# Mutating a nanobody against a phage tail assembly chaperone

The starting nanobody meets its target, a phage tail assembly chaperone from Kaistia, with its framework as well as its CDR2 and CDR3 loops. All structures and binding outcomes here are computed, not measured.

Target: MKLANLKIDSARLEHGDWVGDIPGLGDIRLRVRGLGNDDYRRRQSELSAALPRHLRKEPAEQDKILNTLIVETLLEGWEKVEADDGKPLAFTRENVLAILSDPDMRAFSDGVIWAAGAVSERRKSDLDDDAGN

Starting binder: QVQLQESGGGLVQAGGSLRLSCAASAADITFFGMGWYRQAPGKERAAAAAAFSSGTLAAADSVKGRFTISRDNAKNTVYLQMNSLKPEDTAVYYCAALDIDTSVRYYWGQGTQVTVSS

Predicted structure:
């Protein structure tokens, strides 16, 4: 294995990349930062430490932390998200928060997290056709 | 910390089927999001299917209707049933476990090769 194949793409992890074909999101494309970027790690630690110990494993509190992390540290843009009238929904903090606050929209937050996982694993060598490796 | 081992990959003709297994150890997968990612030569790793900790199952549109993820928490195992395989499904398939508790982490298997010949 070439040493370069071990290199993650820090620029995409920290500043985001476009992901399509996301499980549960149809033809939606998201621009997401990689899971474990510097802002994510810092904010996750801060938010967890602020919870009383007995609440840290409560699903509702975990959901609130996750939604905060999505808004603040992961989601940077979208395409093909439509309002009910079929018109494009603008990527704004208000619109993102409305989706994340809806308990029936769990597919969206799940999709963001799984897309962020894909970005976290992207290598600088992925598109170099180094498949013989 | 969970350890994942994939199996069931191999060479198959287009139109054929394979069933991938992901055996987990050192942790109970009941509390994890589980999924399958794939990486084709010259392509980026992408999520193919997920079994969220909520119990919801989802697949990427490119494989929807052909790939089915399932989990068997009693056997601590996740499966990917792959039907109607196409040459473009040729990739290394990775099992992933997501722990979103207080320190969100992905745990990865070593991957299993799937090769679909025309």
């Amino acid at each position: 294995m070439k040493l370069a194949n071990l290199k993650i793409d820090s620029a995409r992890l920290e500043h985001g990349d476009w992901v399509g074909d996301i499980p549960g999101l149809g033809d939606i494309r998201l621009r997401v930062r990689g899971l474990g970027n510097d802002d994510y790690r810092r904010r996750q630690s801060e938010l967890s430490a602020a919870l009383p110990r007995h609440l840290r494993k409560e699903p509702a509190e975990q959901d609130k932390i996750l939604n905060t992390l999505i808004v603040e540290t992961l989601l940077e843009g979208w395409e093909k998200v439509e309002a009910d009238d079929g018109k494009p929904l603008a990527f704004t903090r208000e619109n993102v928060l409305a989706i994340l606050s809806d308990p029936d929209m769990r597919a969206f937050s799940d999709g963001v997290i799984w897309a962020a996982g894909a970005v976290s694993e992207r290598r600088k060598s992925d598109l170099d056709d180094d498949a013989g490796n | 910390q969970v350890q994942l081992q994939e199996s069931g990959g191999g060479l198959v003709q287009a139109g054929g089927s394979l069933r991938l297994s992901c055996a987990a150890s050192a942790a109970d997968i009941t509390f994890f999001g589980m999924g399958w990612y794939r990486q084709a030569p010259g392509k980026e790793r992408a999520a193919a299917a997920a079994a969220f900790s909520s119990g919801t199952l989802a697949a990427a549109d490119s494989v929807k209707g052909r790939f089915t993820i399932s989990r068997d928490n009693a056997k601590n195992t996740v499966y990917l049933q792959m039907n109607s395989l196409k040459p473009e499904d040729t990739a290394v398939y990775y099992c992933a476990a997501l722990d979103i508790d207080t320190s969100v982490r992905y745990y990865w298997g070593q991957g299993t090769q799937v090769t679909v010949s025309s």

Numbering is sequential along each chain. Binder Tyr37, Ala50, Phe52, Leu98 and Tyr106 gather around Trp114 on a target helix. Binder Glu44 and Arg45 form salt bridges, while Ala58 and Ala60 lie against the target's Pro23 loop. Each variant is built on and compared with the best design so far, the incumbent.

## p.Gly33Val/p.Ser103Asp

For this pair, the model expects binding to fall. Val33 in CDR1 packs against target Trp114, which glycine only grazed, and Asp103 in CDR3 makes little contact. The pose shifts, however, costing binder Tyr37 and Gln39 their hydrogen bonds to the target's Trp114 backbone and Asp126. Neither mutation can be singled out.

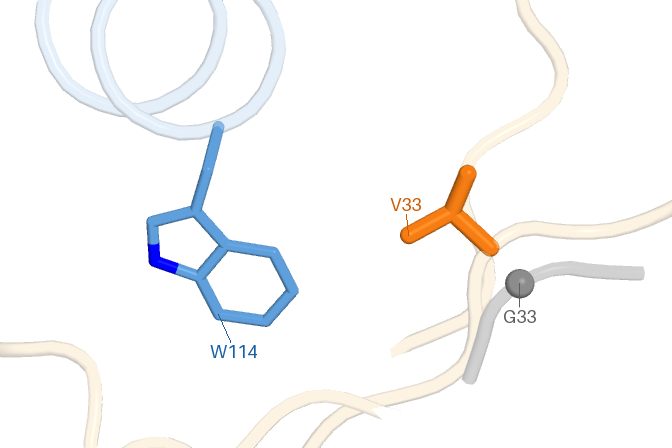
Close-up of p.Gly33Val beside Trp114, with the old side chain gray, the new one orange and target residues blue. In every panel, a dashed line is a polar contact in that particular model; the description keeps to bonds found in a majority of the models.

## p.Phe52Tyr/p.Thr102Ile

After these mutations, predicted affinity is about level with the incumbent's. Tyr52 in CDR2 adds a hydrogen bond to the target's Pro23 backbone, and Ile102 in CDR3 adds packing on target Ser48 and Arg56. Binder Ala50 leaves target Trp114, perhaps offsetting the gains.

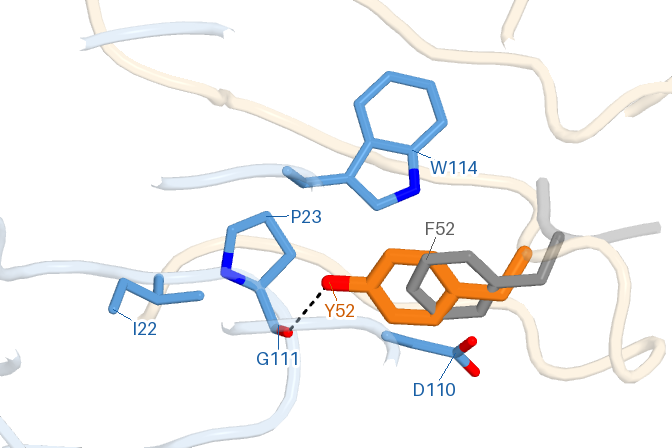
p.Phe52Tyr near target Pro23, Asp110 and Trp114.

## p.Ala59His/p.Asp101Tyr

The computed consequence is greatly weakened binding. His59 in CDR2, like alanine, only brushes the target's Pro23 loop. Tyr101 in CDR3 gains a backbone hydrogen bond to target Gln44 and packs on Gln62, but the pose moves and binder Tyr37 and Gln39 lose their hydrogen bonds.

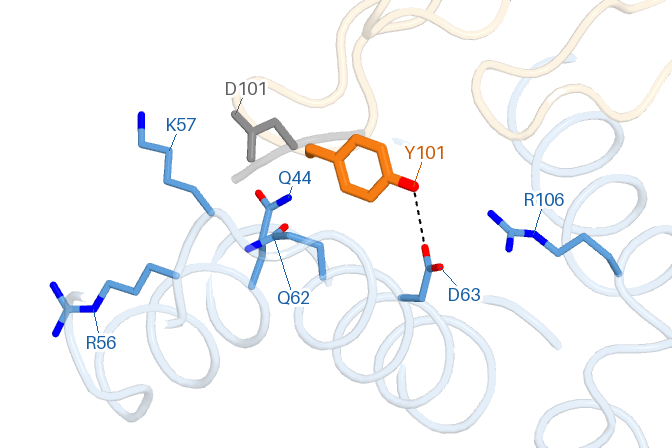
p.Asp101Tyr near target Gln44, Lys57 and Gln62.

## p.Gly35Glu/p.Thr102Ser

These mutations send predicted binding far below the incumbent's. The model cannot place the variant reliably, so its contacts are unknown. Binder Gly35 in CDR1 borders target Trp114, where a charged glutamate might fit poorly, but Ser102 could also contribute.

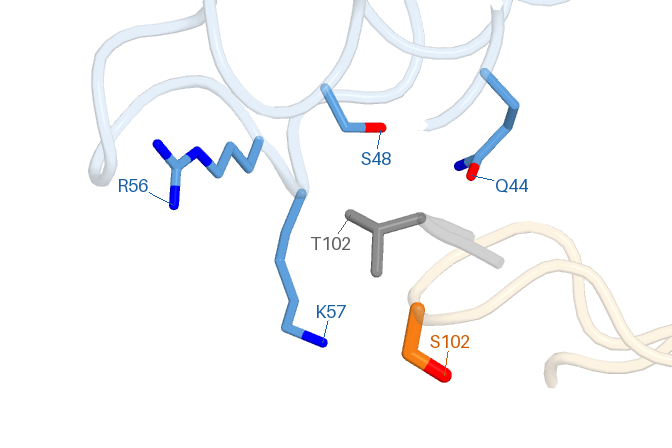
p.Thr102Ser near target Gln44 and Ser48, with the variant laid onto the earlier pose.

## p.Asp101Leu

Set against the incumbent, this variant roughly matches it in predicted binding. Aspartate only skims target Lys57 and Gln62, and leucine only skims Arg56 and Gln62. The charge appears dispensable, and the starting design remains the incumbent.

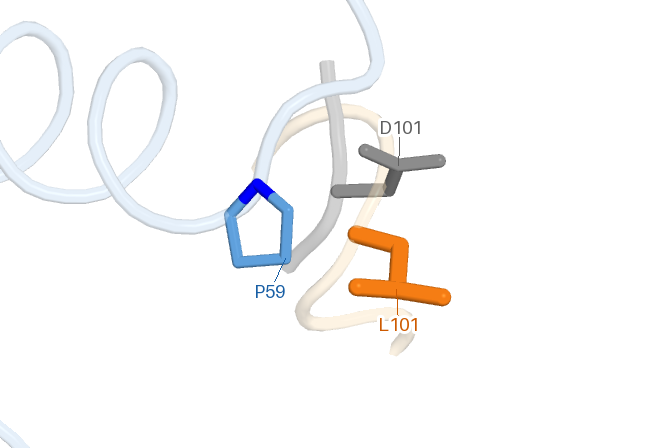
p.Asp101Leu near target Pro59, with the old binder laid onto the new pose.

## p.Thr102Leu/p.Val104Trp

For this CDR3 pair, the model expects binding to hold. Leu102 keeps its backbone hydrogen bond to target Gln44 and adds packing on Ser48, Gln62 and Ile65. Trp104 stays on target Tyr40 and trades Leu35 for Leu66. This surface seems to accept bulk without rewarding it.

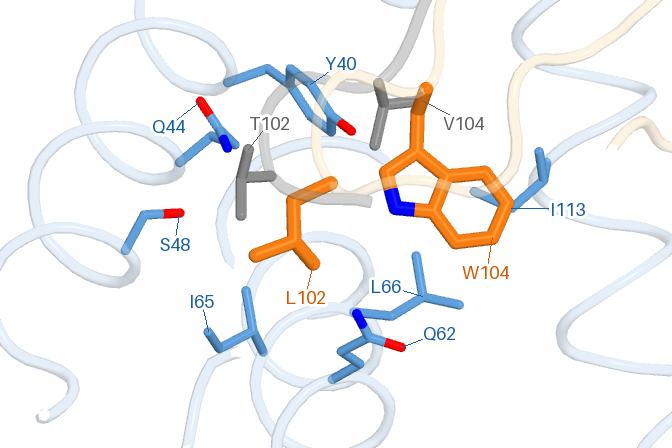
p.Thr102Leu/p.Val104Trp among target Tyr40, Gln44, Ile65 and Leu66.

## p.Val104Pro

After this mutation, the binder shows a predicted loss in affinity. Proline packs on target Leu35 and Tyr40 just as valine does. Despite gains elsewhere, binder Tyr106 leaves target Leu35 and binder Gln39 loses its hydrogen bond, suggesting that the rigid ring disturbs how CDR3 sits.

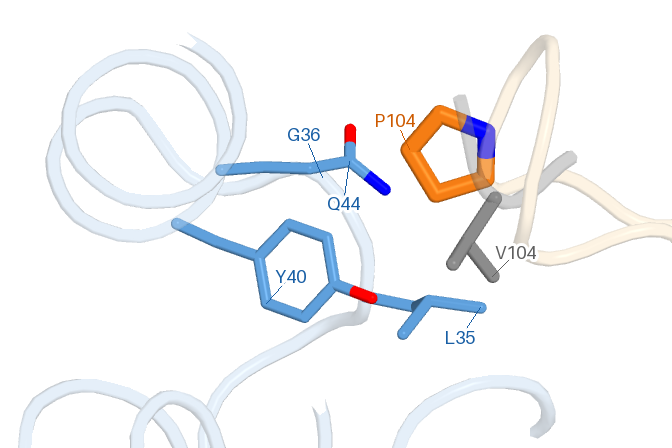
p.Val104Pro beside target Leu35 and Tyr40.

## p.Ala59Leu/p.Asp101Leu

The modelled consequence is much weaker binding. Leu59 finds no lasting contact, and although Leu101 reaches target Gln44 and Gln62, the pose shifts and the hydrogen bonds from binder Tyr37 and Gln39 disappear. Since p.Asp101Leu alone is neutral, Leu59 is the likely cause.

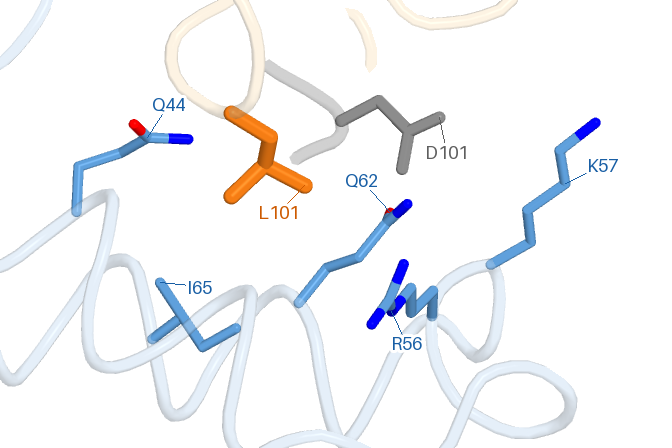
p.Asp101Leu near target Gln44, Arg56 and Gln62.

## p.Leu57Asn/p.Asp101Leu

With this pair, predicted binding goes up, and the variant becomes the incumbent. Position 57 in CDR2 has no stable target contact as either residue, and Leu101 touches the target only lightly. The neutral result for Leu101 alone points to Asn57, or to the combination, but the contacts do not explain the gain.

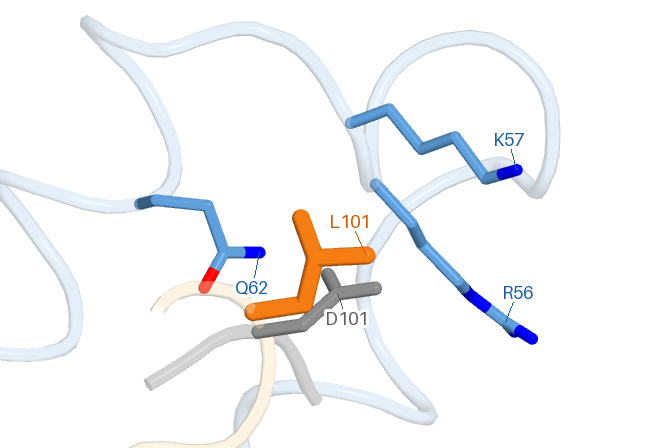
p.Asp101Leu near target Arg56, Lys57 and Gln62.

## p.Ala50Lys/p.Tyr106Phe

This variant is predicted to underperform the incumbent by a wide margin, and no dependable pose emerges. In the incumbent, Ala50 in CDR2 and Tyr106 in CDR3 both pack on target Trp114. A long, charged lysine could crowd that ring, while phenylalanine removes a hydroxyl; this variant alone cannot separate the effects.

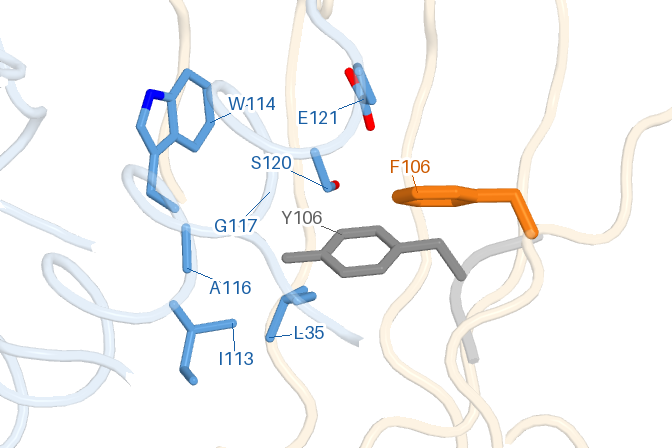
p.Tyr106Phe near target Leu35, Ile113, Trp114 and Gly117.

## p.Met34His/p.Ala59Ser

For these mutations, the model expects binding to drop. Met34 in CDR1 and Ala59 lightly touch the target's Trp114 and Pro23 loop, respectively, and neither replacement keeps a steady contact. Binder Ile100 gains contacts, but the pose slips and binder Tyr37 and Gln39 again lose their hydrogen bonds.

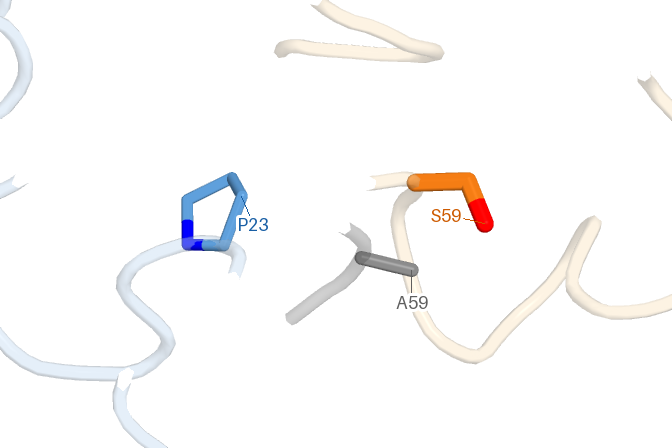
p.Ala59Ser beside target Pro23.

## p.Ser54His/p.Ala96Phe

After this pair, computed affinity is lower than the incumbent's. Ser54 in CDR2 hydrogen-bonds to target Asp110, which histidine merely grazes. In CDR3, Ala96 packs on target Trp114, whereas phenylalanine meets Leu35 instead. Either lost contact could matter.

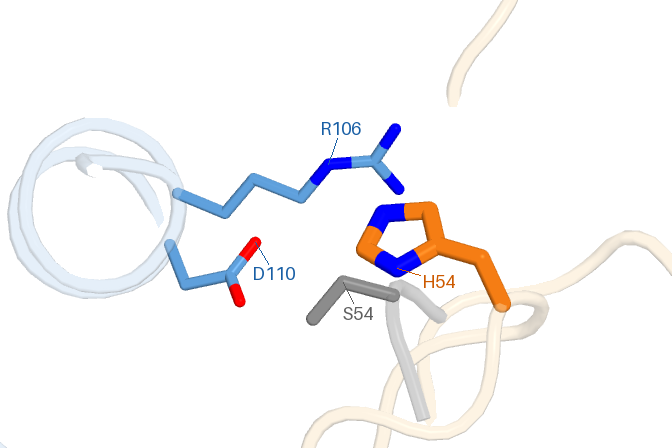
p.Ser54His near target Arg106 and Asp110.

## p.Met34Phe/p.Phe52His

The predicted consequence is sharply weakened binding. His52 gains a hydrogen bond to target Asp110 but gives up phenylalanine's packing on Trp114, and Phe34 loses methionine's light touch on the same ring. New CDR3 contacts apparently do not compensate.

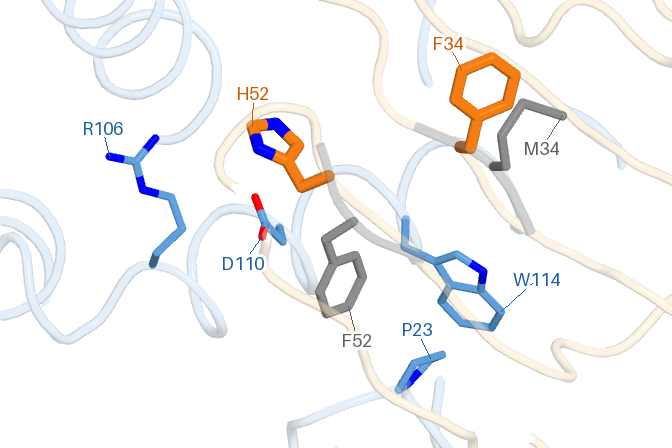
p.Met34Phe/p.Phe52His near target Asp110 and Trp114.

## p.Tyr106Phe

Alone, this mutation raises predicted binding and is carried forward. Phenylalanine gives up tyrosine's hydrogen bonds to the target backbone at Ile113 and Gly117, keeps its packing on Leu35, Trp114 and Gly117, and adds packing on Ile113. This hydrophobic patch seems to prefer a plain ring. The result also implicates Lys50 in the earlier loss.

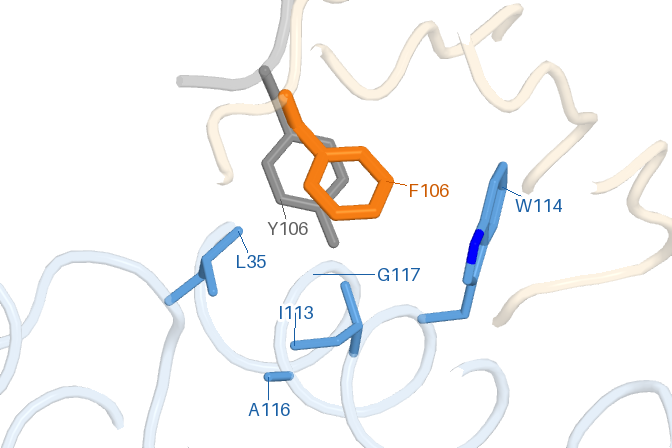
p.Tyr106Phe among target Leu35, Ile113, Trp114 and Gly117.

## p.Gly33Ala/p.Phe52Asn

This variant outperforms the incumbent in the prediction and replaces it. Ala33 packs on target Trp114, while Asn52 trades aromatic packing on that ring for hydrogen bonds to both Trp114 and Asp110. Binder Ala59 also gains a backbone hydrogen bond with target Gly24. The methyl and amide may be complementary, but neither is tested alone.

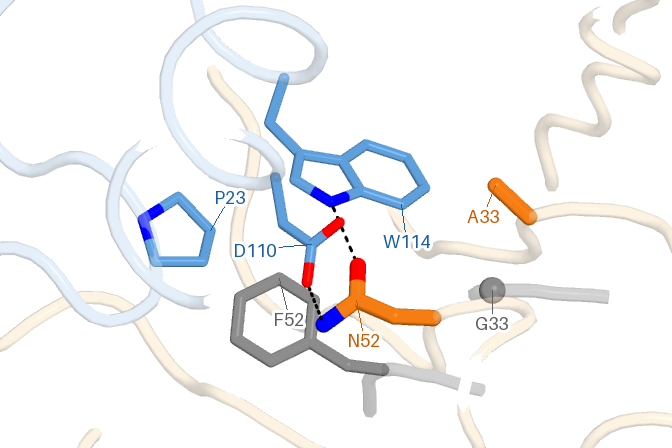
p.Gly33Ala/p.Phe52Asn near target Asp110 and Trp114.

## p.Ala59Pro/p.Asp99Ala

For this pair, the model expects binding to fall steeply. Pro59 keeps the backbone hydrogen bond with target Gly24, and Ala99 in CDR3 loses only a faint contact with target Gln44. The damage may be indirect: binder Asn52 loses its bond to target Trp114, and binder Ile100 and Leu101 lose some packing.

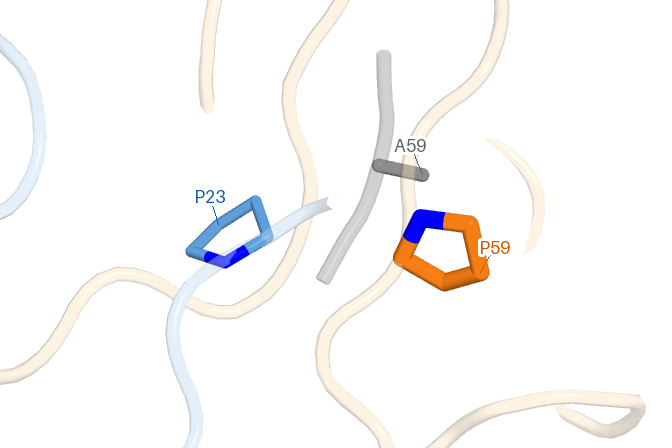
p.Ala59Pro beside target Pro23.

## The resulting design

The best design carries p.Gly33Ala/p.Phe52Asn/p.Leu57Asn/p.Asp101Leu/p.Tyr106Phe. It is predicted to bind far better than the start, with a confidently modelled interface.

Final binder: QVQLQESGGGLVQAGGSLRLSCAASAADITFFAMGWYRQAPGKERAAAAAANSSGTNAAADSVKGRFTISRDNAKNTVYLQMNSLKPEDTAVYYCAALDILTSVRFYWGQGTQVTVSS

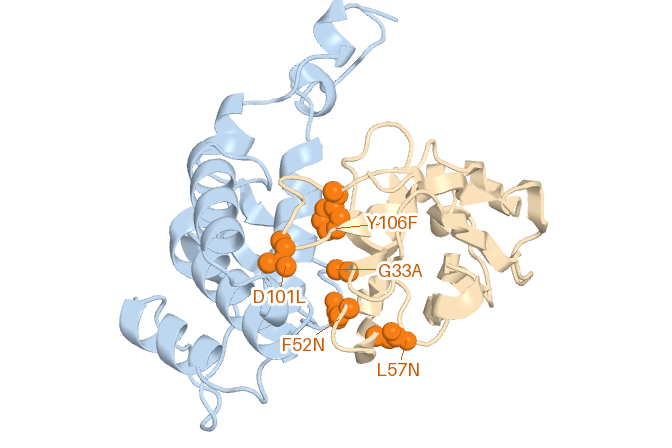
The whole final complex, with the target pale blue, the binder pale orange and side chains that differ from the start as orange spheres.

## What this target wants

The predictions favor an interface centered on target Trp114, surrounded by small binder side chains at 33 and 50, aromatic Tyr37 and Phe106, and, alongside Ala33, a hydrogen-bonding Asn52. Binder Glu44 pairs with target Arg12 and Arg122, and binder Arg45 and Trp108 hold target Glu121. In CDR3, Ile100 and Leu101 combine hydrophobic packing with backbone hydrogen bonds to target Gln44. Asn57 is favored alongside Leu101, for no evident reason.

The predictions argue against lysine at binder position 50, proline at 104 and, less certainly, glutamate at 35. Ala59 and Met34 are best kept, since every variant replacing either is predicted to bind worse, though always with a second mutation present. Added contacts are a poor trade when the pose shifts and binder Tyr37 loses its hydrogen bond to the target's Trp114 backbone.